Engineer: The surface this antibody Fv covers is a patch of strands and loops, with acidic and hydrophobic side chains close together, on a RelE/ParE family toxin from a type II toxin-antitoxin system of Thalassolituus.

The target is: MNGFRVSNAAMNDLRGVAACTERTWGGQQRRDYLRRIDETFHFLANNPSLGSHCDYIAADLRKYPCGSHVIYYELDATGIFVVRVLHREMDVSAEIG

The starting design is: VH: QVQLLESGAVLARPGTSVKISCKASGFNFTYSSLHWVKQRPGQGLEWIGGNYIRDGTTMYDPKFQGRVTITADTSTSTVFMELSSLRSEDTAVYYCARKDGSSLAYWGQGTLVTVSS VL: DIQMTQSPSSLSASVGDRVTITCKASQDISGFLSWYQQKPEKAPKSLIYYADDLADGVPSRFSGSGSGTDYTLTISSLQPEDFATYYCLQGYSPPWTFGGGTKVEIK

Analyst: The heavy chain meets the target's acidic D60, E74 and D76, while the light chain covers its N8, I57, F81 and V83. Numbering is sequential along each chain. All structures and outcomes here come from computation, not experiment.

Engineer: Call the best design so far the parent. How does heavy D100→E with light Y92→F compare?

Analyst: Heavy D100 pairs with target R5 and hydrogen-bonds to the target's A77 backbone; light Y92 bonds to its I57 backbone. The variant scores below the parent. No reliable pose emerges, so neither edit can be singled out.

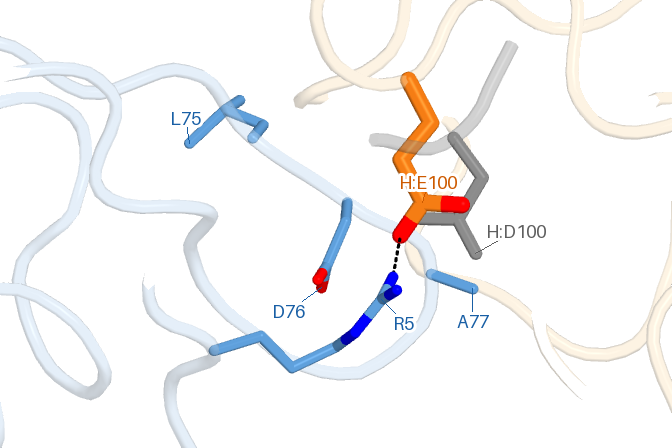
Heavy D100→E near target R5, D76 and A77, with the old side chain gray, the new orange and the target blue. Throughout, dashed lines are the polar contacts of just the one model drawn; the discussion ignores those that don't recur across predictions.

Engineer: What about light F32→H?

Analyst: The phenylalanine rests against target A58, L61 and V83. Replacing it is a predicted loss. Histidine's placement is uncertain, but its polar ring probably suits this hydrophobic patch less well.

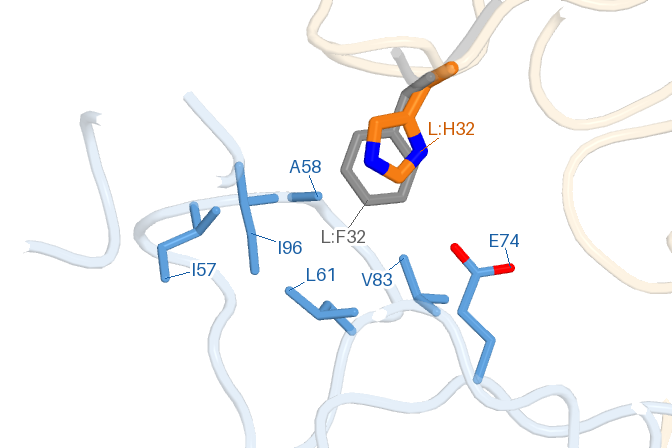
Light F32→H near target A58, L61 and V83.

Engineer: And heavy G101→R?

Analyst: The glycine only grazes target R5, E74, D76 and F81. The edit is computed to be favorable and joins the parent. Arginine lies against target R5 and F81, and that added packing seems to outweigh both the like charge and light Y49's lost hydrogen bond to target R5.

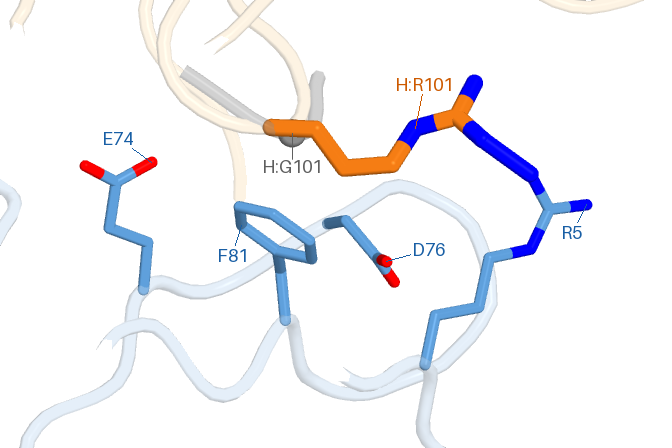
Heavy G101→R near target R5 and F81.

Engineer: What does light Y50→V do?

Analyst: The tyrosine contacts target V83. Valine brings a large predicted loss and no dependable pose. It may be too short to cover the strand as the ring does.

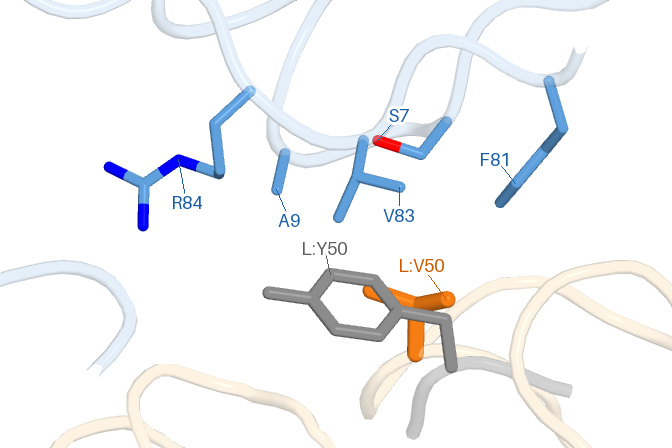
Light Y50→V near target F81 and V83.

Engineer: Suppose heavy Y52→H, heavy K99→N and light G91→W come together.

Analyst: Heavy Y52 touches target D60, heavy K99 forms salt bridges with target D60 and E74, and light G91 has no consistent contact. This scores far below the parent. The geometry is unresolved; losing lysine's charge is a plausible cause, though the other edits may contribute.

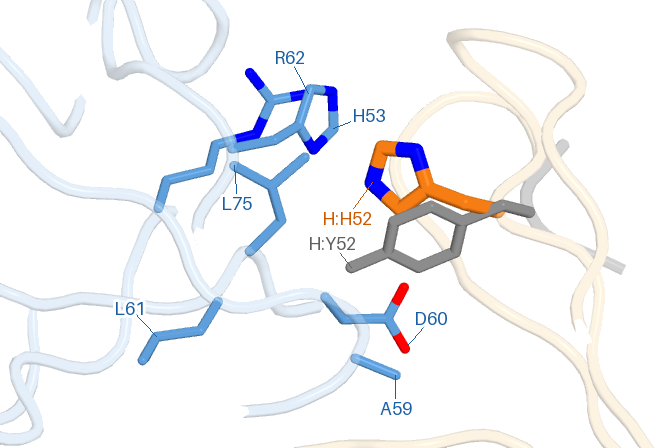
Heavy Y52→H near target A59, D60 and R62.

Engineer: How about light D53→T?

Analyst: The aspartate sits against target N8 and hydrogen-bonds to its backbone. Threonine is computed to be strongly unfavorable. Its contacts are uncertain, but a side chain that branches so early may fit poorly here.

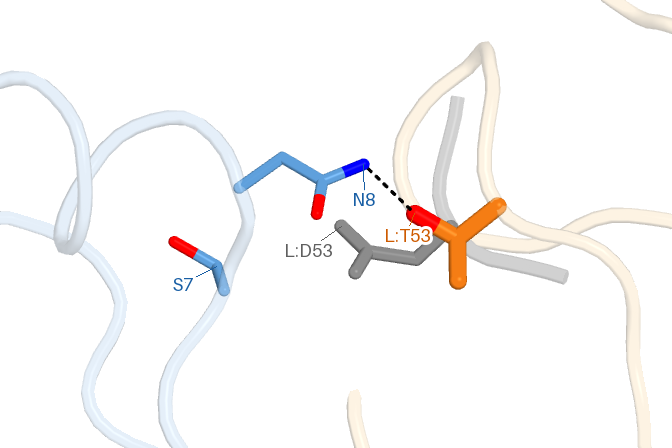
Light D53→T near target S7 and N8.

Engineer: And light Y92→F with light W96→R?

Analyst: The tyrosine leans on target I57, while the tryptophan makes no lasting contact. The variant scores about level with the parent and is not kept. Phenylalanine touches target I57 and A58 and bonds backbone to backbone with target A59, and arginine forms a salt bridge with target D60. The contacts don't explain the absence of a gain.

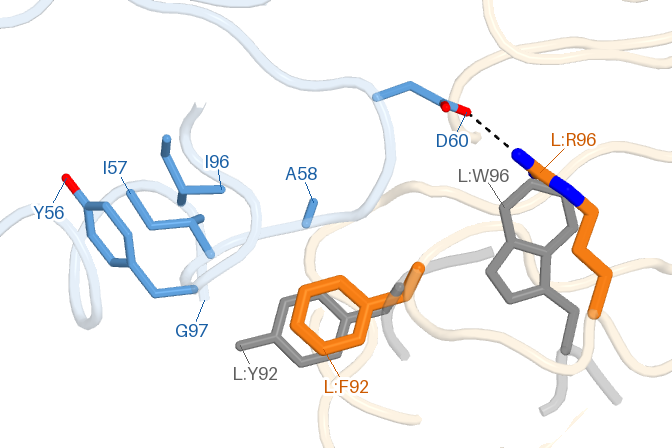
Light Y92→F and light W96→R near target I57, A58 and D60.

Engineer: What happens with heavy R101→G and heavy S102→G?

Analyst: The arginine covers target R5 and F81, and the serine bonds to target E74 through both backbone and side chain. The predicted loss is large, with no settled pose. Two glycines probably sacrifice side-chain contacts and loosen CDR-H3.

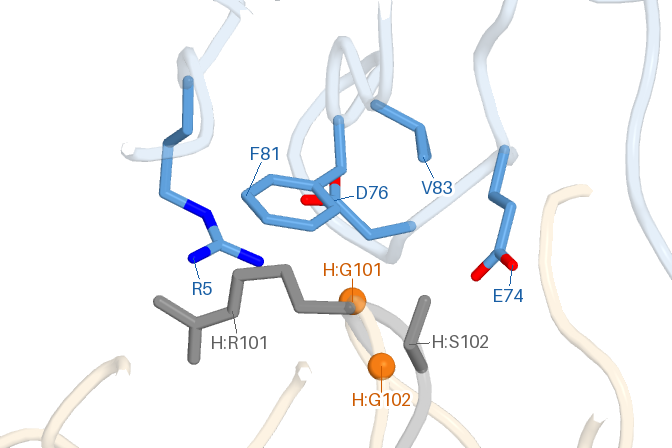
Heavy R101→G and heavy S102→G near target R5, E74 and F81.

Engineer: How does light Y50→W fare?

Analyst: This again replaces the ring on target V83, and it scores far below the parent. Tryptophan cannot be placed reliably. Since the smaller valine also loses, the site seems to favor tyrosine's size and shape.

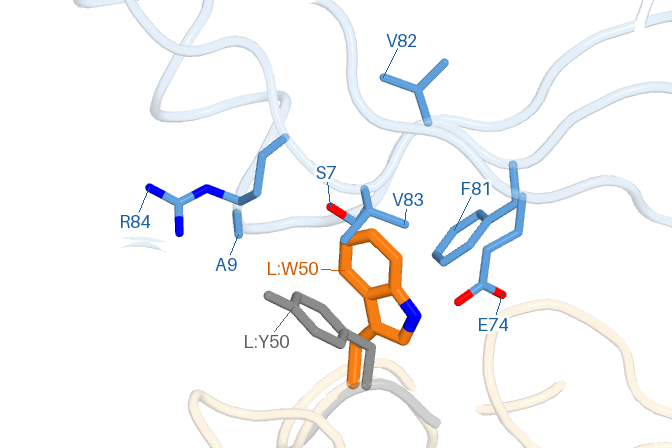
Light Y50→W, overlaid on the parent's pose, near target S7, F81 and V83.

Engineer: What about heavy Y31→R, heavy D100→E and light D53→N?

Analyst: Heavy Y31 touches target P48, heavy D100 bonds to the target's A77 backbone, and light D53 to its N8 backbone. Together the edits give a large predicted gain, and all carry forward. Heavy R31 keeps the proline contact and hydrogen-bonds to the target's backbone at A45 and D76. Heavy E100 adds a bond to target T78, while light N53 preserves aspartate's contacts. Nearby, heavy R101 gains a backbone bond to target D76, and heavy S102 meets target F81. The longer side chains may engage this target loop more fully, but no edit earns the credit alone.

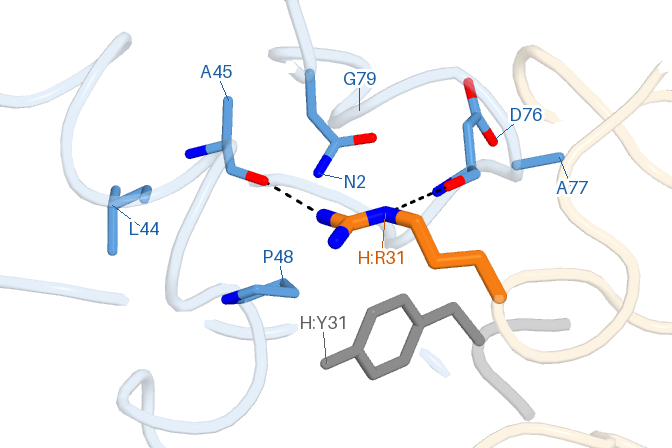
Heavy Y31→R near target A45, P48, D76 and A77.

Engineer: And heavy Y52→L with heavy S102→N?

Analyst: The tyrosine lies against target D60; the serine bonds to target E74 and touches target F81. The pair is computed to be strongly unfavorable, leaving the pose in doubt. Asparagine may crowd the serine's niche, or leucine may be a poor substitute for the ring.

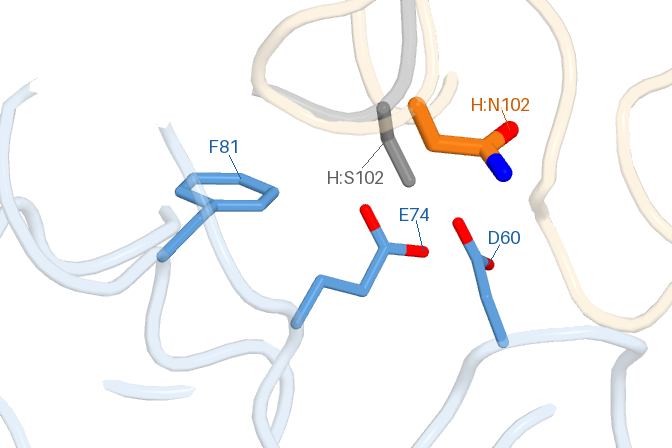
Heavy S102→N, overlaid on the parent's pose, near target E74 and F81.

Engineer: Take heavy N28→R, light Y50→G and light Y92→A.

Analyst: Heavy N28 just brushes target A77. Light Y50 spans target S7, F81 and V83, and light Y92 covers target I57 and A58. The variant scores far below the parent. There is no trustworthy structure, but removing both rings probably strips away much of the light chain's packing.

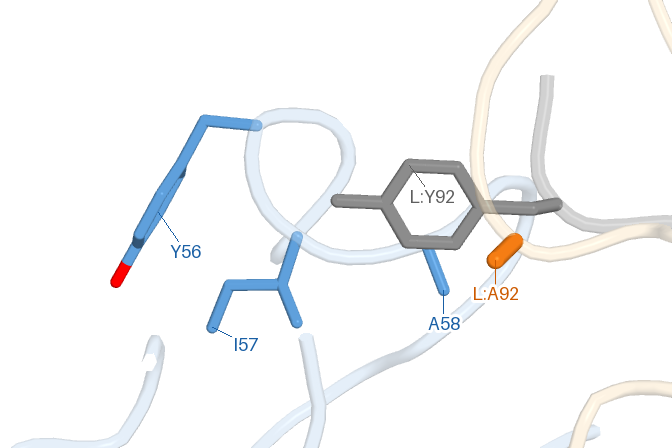
Light Y92→A near target Y56, I57 and A58.

Engineer: What comes of heavy R54→A with light A55→Q?

Analyst: Heavy R54 rests on target L75, and light A55 has no regular partner on the target. The result is a predicted gain, so both edits stay. Heavy A54 hardly reaches that leucine, and light Q55 still makes no stable contact, so the contacts leave this gain unexplained.

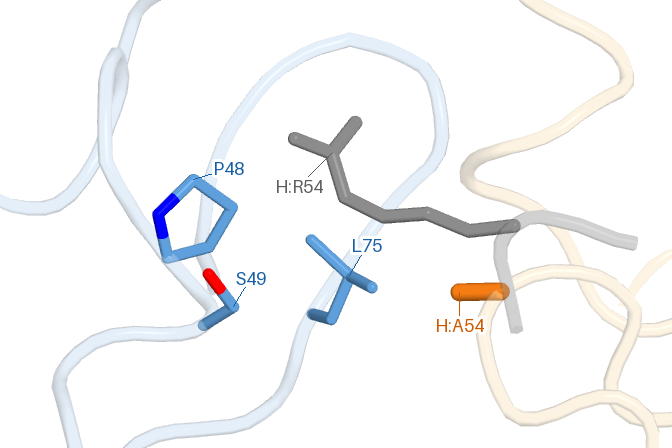
Heavy R54→A near target P48, S49 and L75.

Engineer: How about heavy R31→A with heavy R101→L?

Analyst: Heavy R31 now bonds to the target's N2 and A45 backbone. Heavy R101 lies along target R5 and F81. Replacing both is a large predicted loss. The new arrangement is unclear, though the shorter, nonpolar side chains presumably give up reach and hydrogen bonds.

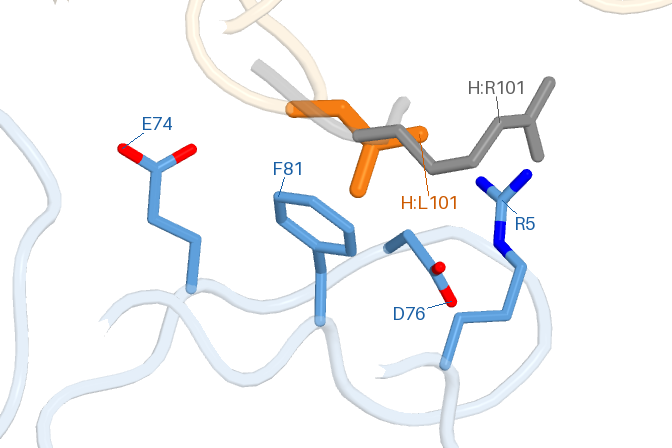
Heavy R101→L near target R5, D76 and F81.

Engineer: What if heavy R31→Y, heavy E100→D and light N53→D restore the starting residues?

Analyst: At present they hydrogen-bond to target N2 and A45, target T78 and target N8, respectively. The reversal is computed to be unfavorable. Heavy D100 regains its salt bridge with target R5, and light D53 adds a bond to target N8. However, heavy Y31 only packs, and the bonds to target T78 and from heavy R101 to target D76 disappear. That suggests the network around the target loop is worth more than the recovered salt bridge.

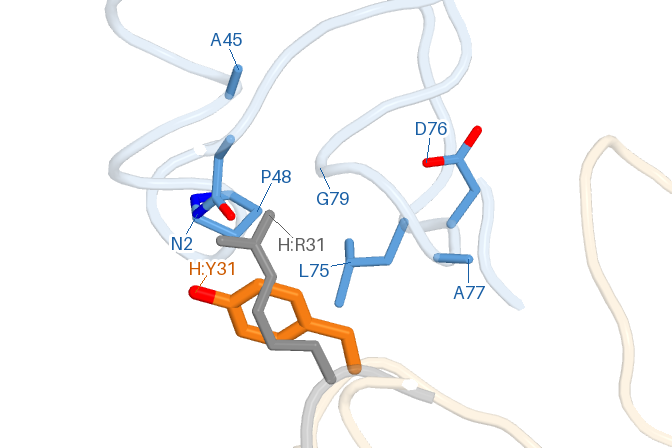
Heavy R31→Y near target A45, P48 and L75.

Engineer: And light N53→H with light Y92→E?

Analyst: The asparagine fits against target S7 and N8, and the tyrosine against target I57. This scores far below the parent, without a credible pose. Histidine may be too bulky, or glutamate's charge may sit badly beside the isoleucine.

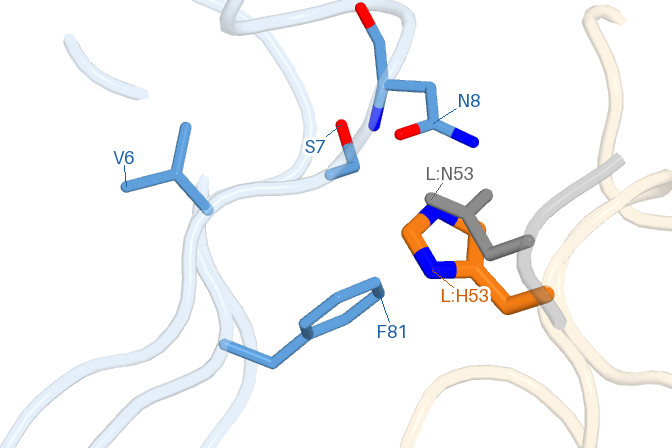
Light N53→H near target S7 and N8.

Engineer: What about heavy S32→A with light P94→Y?

Analyst: The serine only skims target A77, as the proline does target A59. The variant scores above the parent and replaces it. Heavy A32 remains marginal, whereas light Y94 lies on target A59 and hydrogen-bonds to target D60. Heavy Y52 also gains a bond to that aspartate, and light Y92 a backbone bond to target A59, though light F32 loses contact with target L61. The new tyrosine is a plausible contributor, but its effect is not isolated.

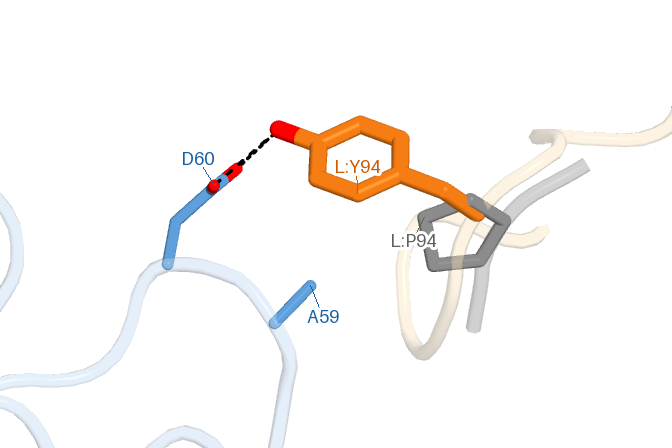
Light P94→Y near target A59 and D60.

Engineer: Which design is best overall?

Analyst: That one, which scores far above the start and has a confidently predicted interface. It carries heavy Y31→R, S32→A, R54→A, D100→E and G101→R, plus light D53→N, A55→Q and P94→Y.

Its sequence is: VH: QVQLLESGAVLARPGTSVKISCKASGFNFTRASLHWVKQRPGQGLEWIGGNYIADGTTMYDPKFQGRVTITADTSTSTVFMELSSLRSEDTAVYYCARKERSSLAYWGQGTLVTVSS VL: DIQMTQSPSSLSASVGDRVTITCKASQDISGFLSWYQQKPEKAPKSLIYYADNLQDGVPSRFSGSGSGTDYTLTISSLQPEDFATYYCLQGYSYPWTFGGGTKVEIK

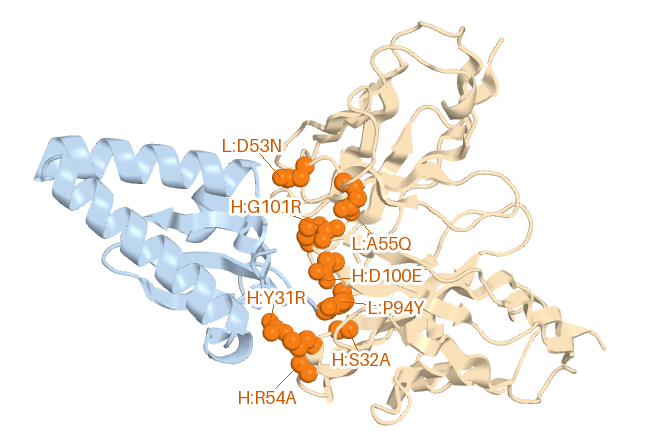
The final complex, with the target pale blue, the binder pale orange and side chains changed from the start as orange spheres.

Engineer: So what does this target want from a binder?

Analyst: On the heavy chain, the predictions favor long side chains that both pack and hydrogen-bond: arginine at 31 reaching the target's A45 and G79 backbone, glutamate at 100 meeting its A77 and T78, and arginine at 101 over its R5 and F81. Only the last is shown to help by itself. The target's acidic D60 and E74 appear to suit a positive charge at heavy 99, with hydroxyl groups from tyrosines at heavy 52 and light 94 and a small serine at heavy 102.

On the light chain, they favor aromatic cover: phenylalanine at 32 on target A58, tyrosine at 50 over target F81 and V83, and tyrosine, or perhaps phenylalanine, at 92 on target I57. Asparagine or aspartate at light 53 fits target N8.

They argue against shrinking or enlarging light Y50, histidine at light 32 and threonine at light 53. Combined edits also caution against removing heavy K99's charge, trimming CDR-H3 to glycines or losing the ring at light 92. Charge alone is a poor guide here, since the favored design tolerates like charges beside target R5 and D76.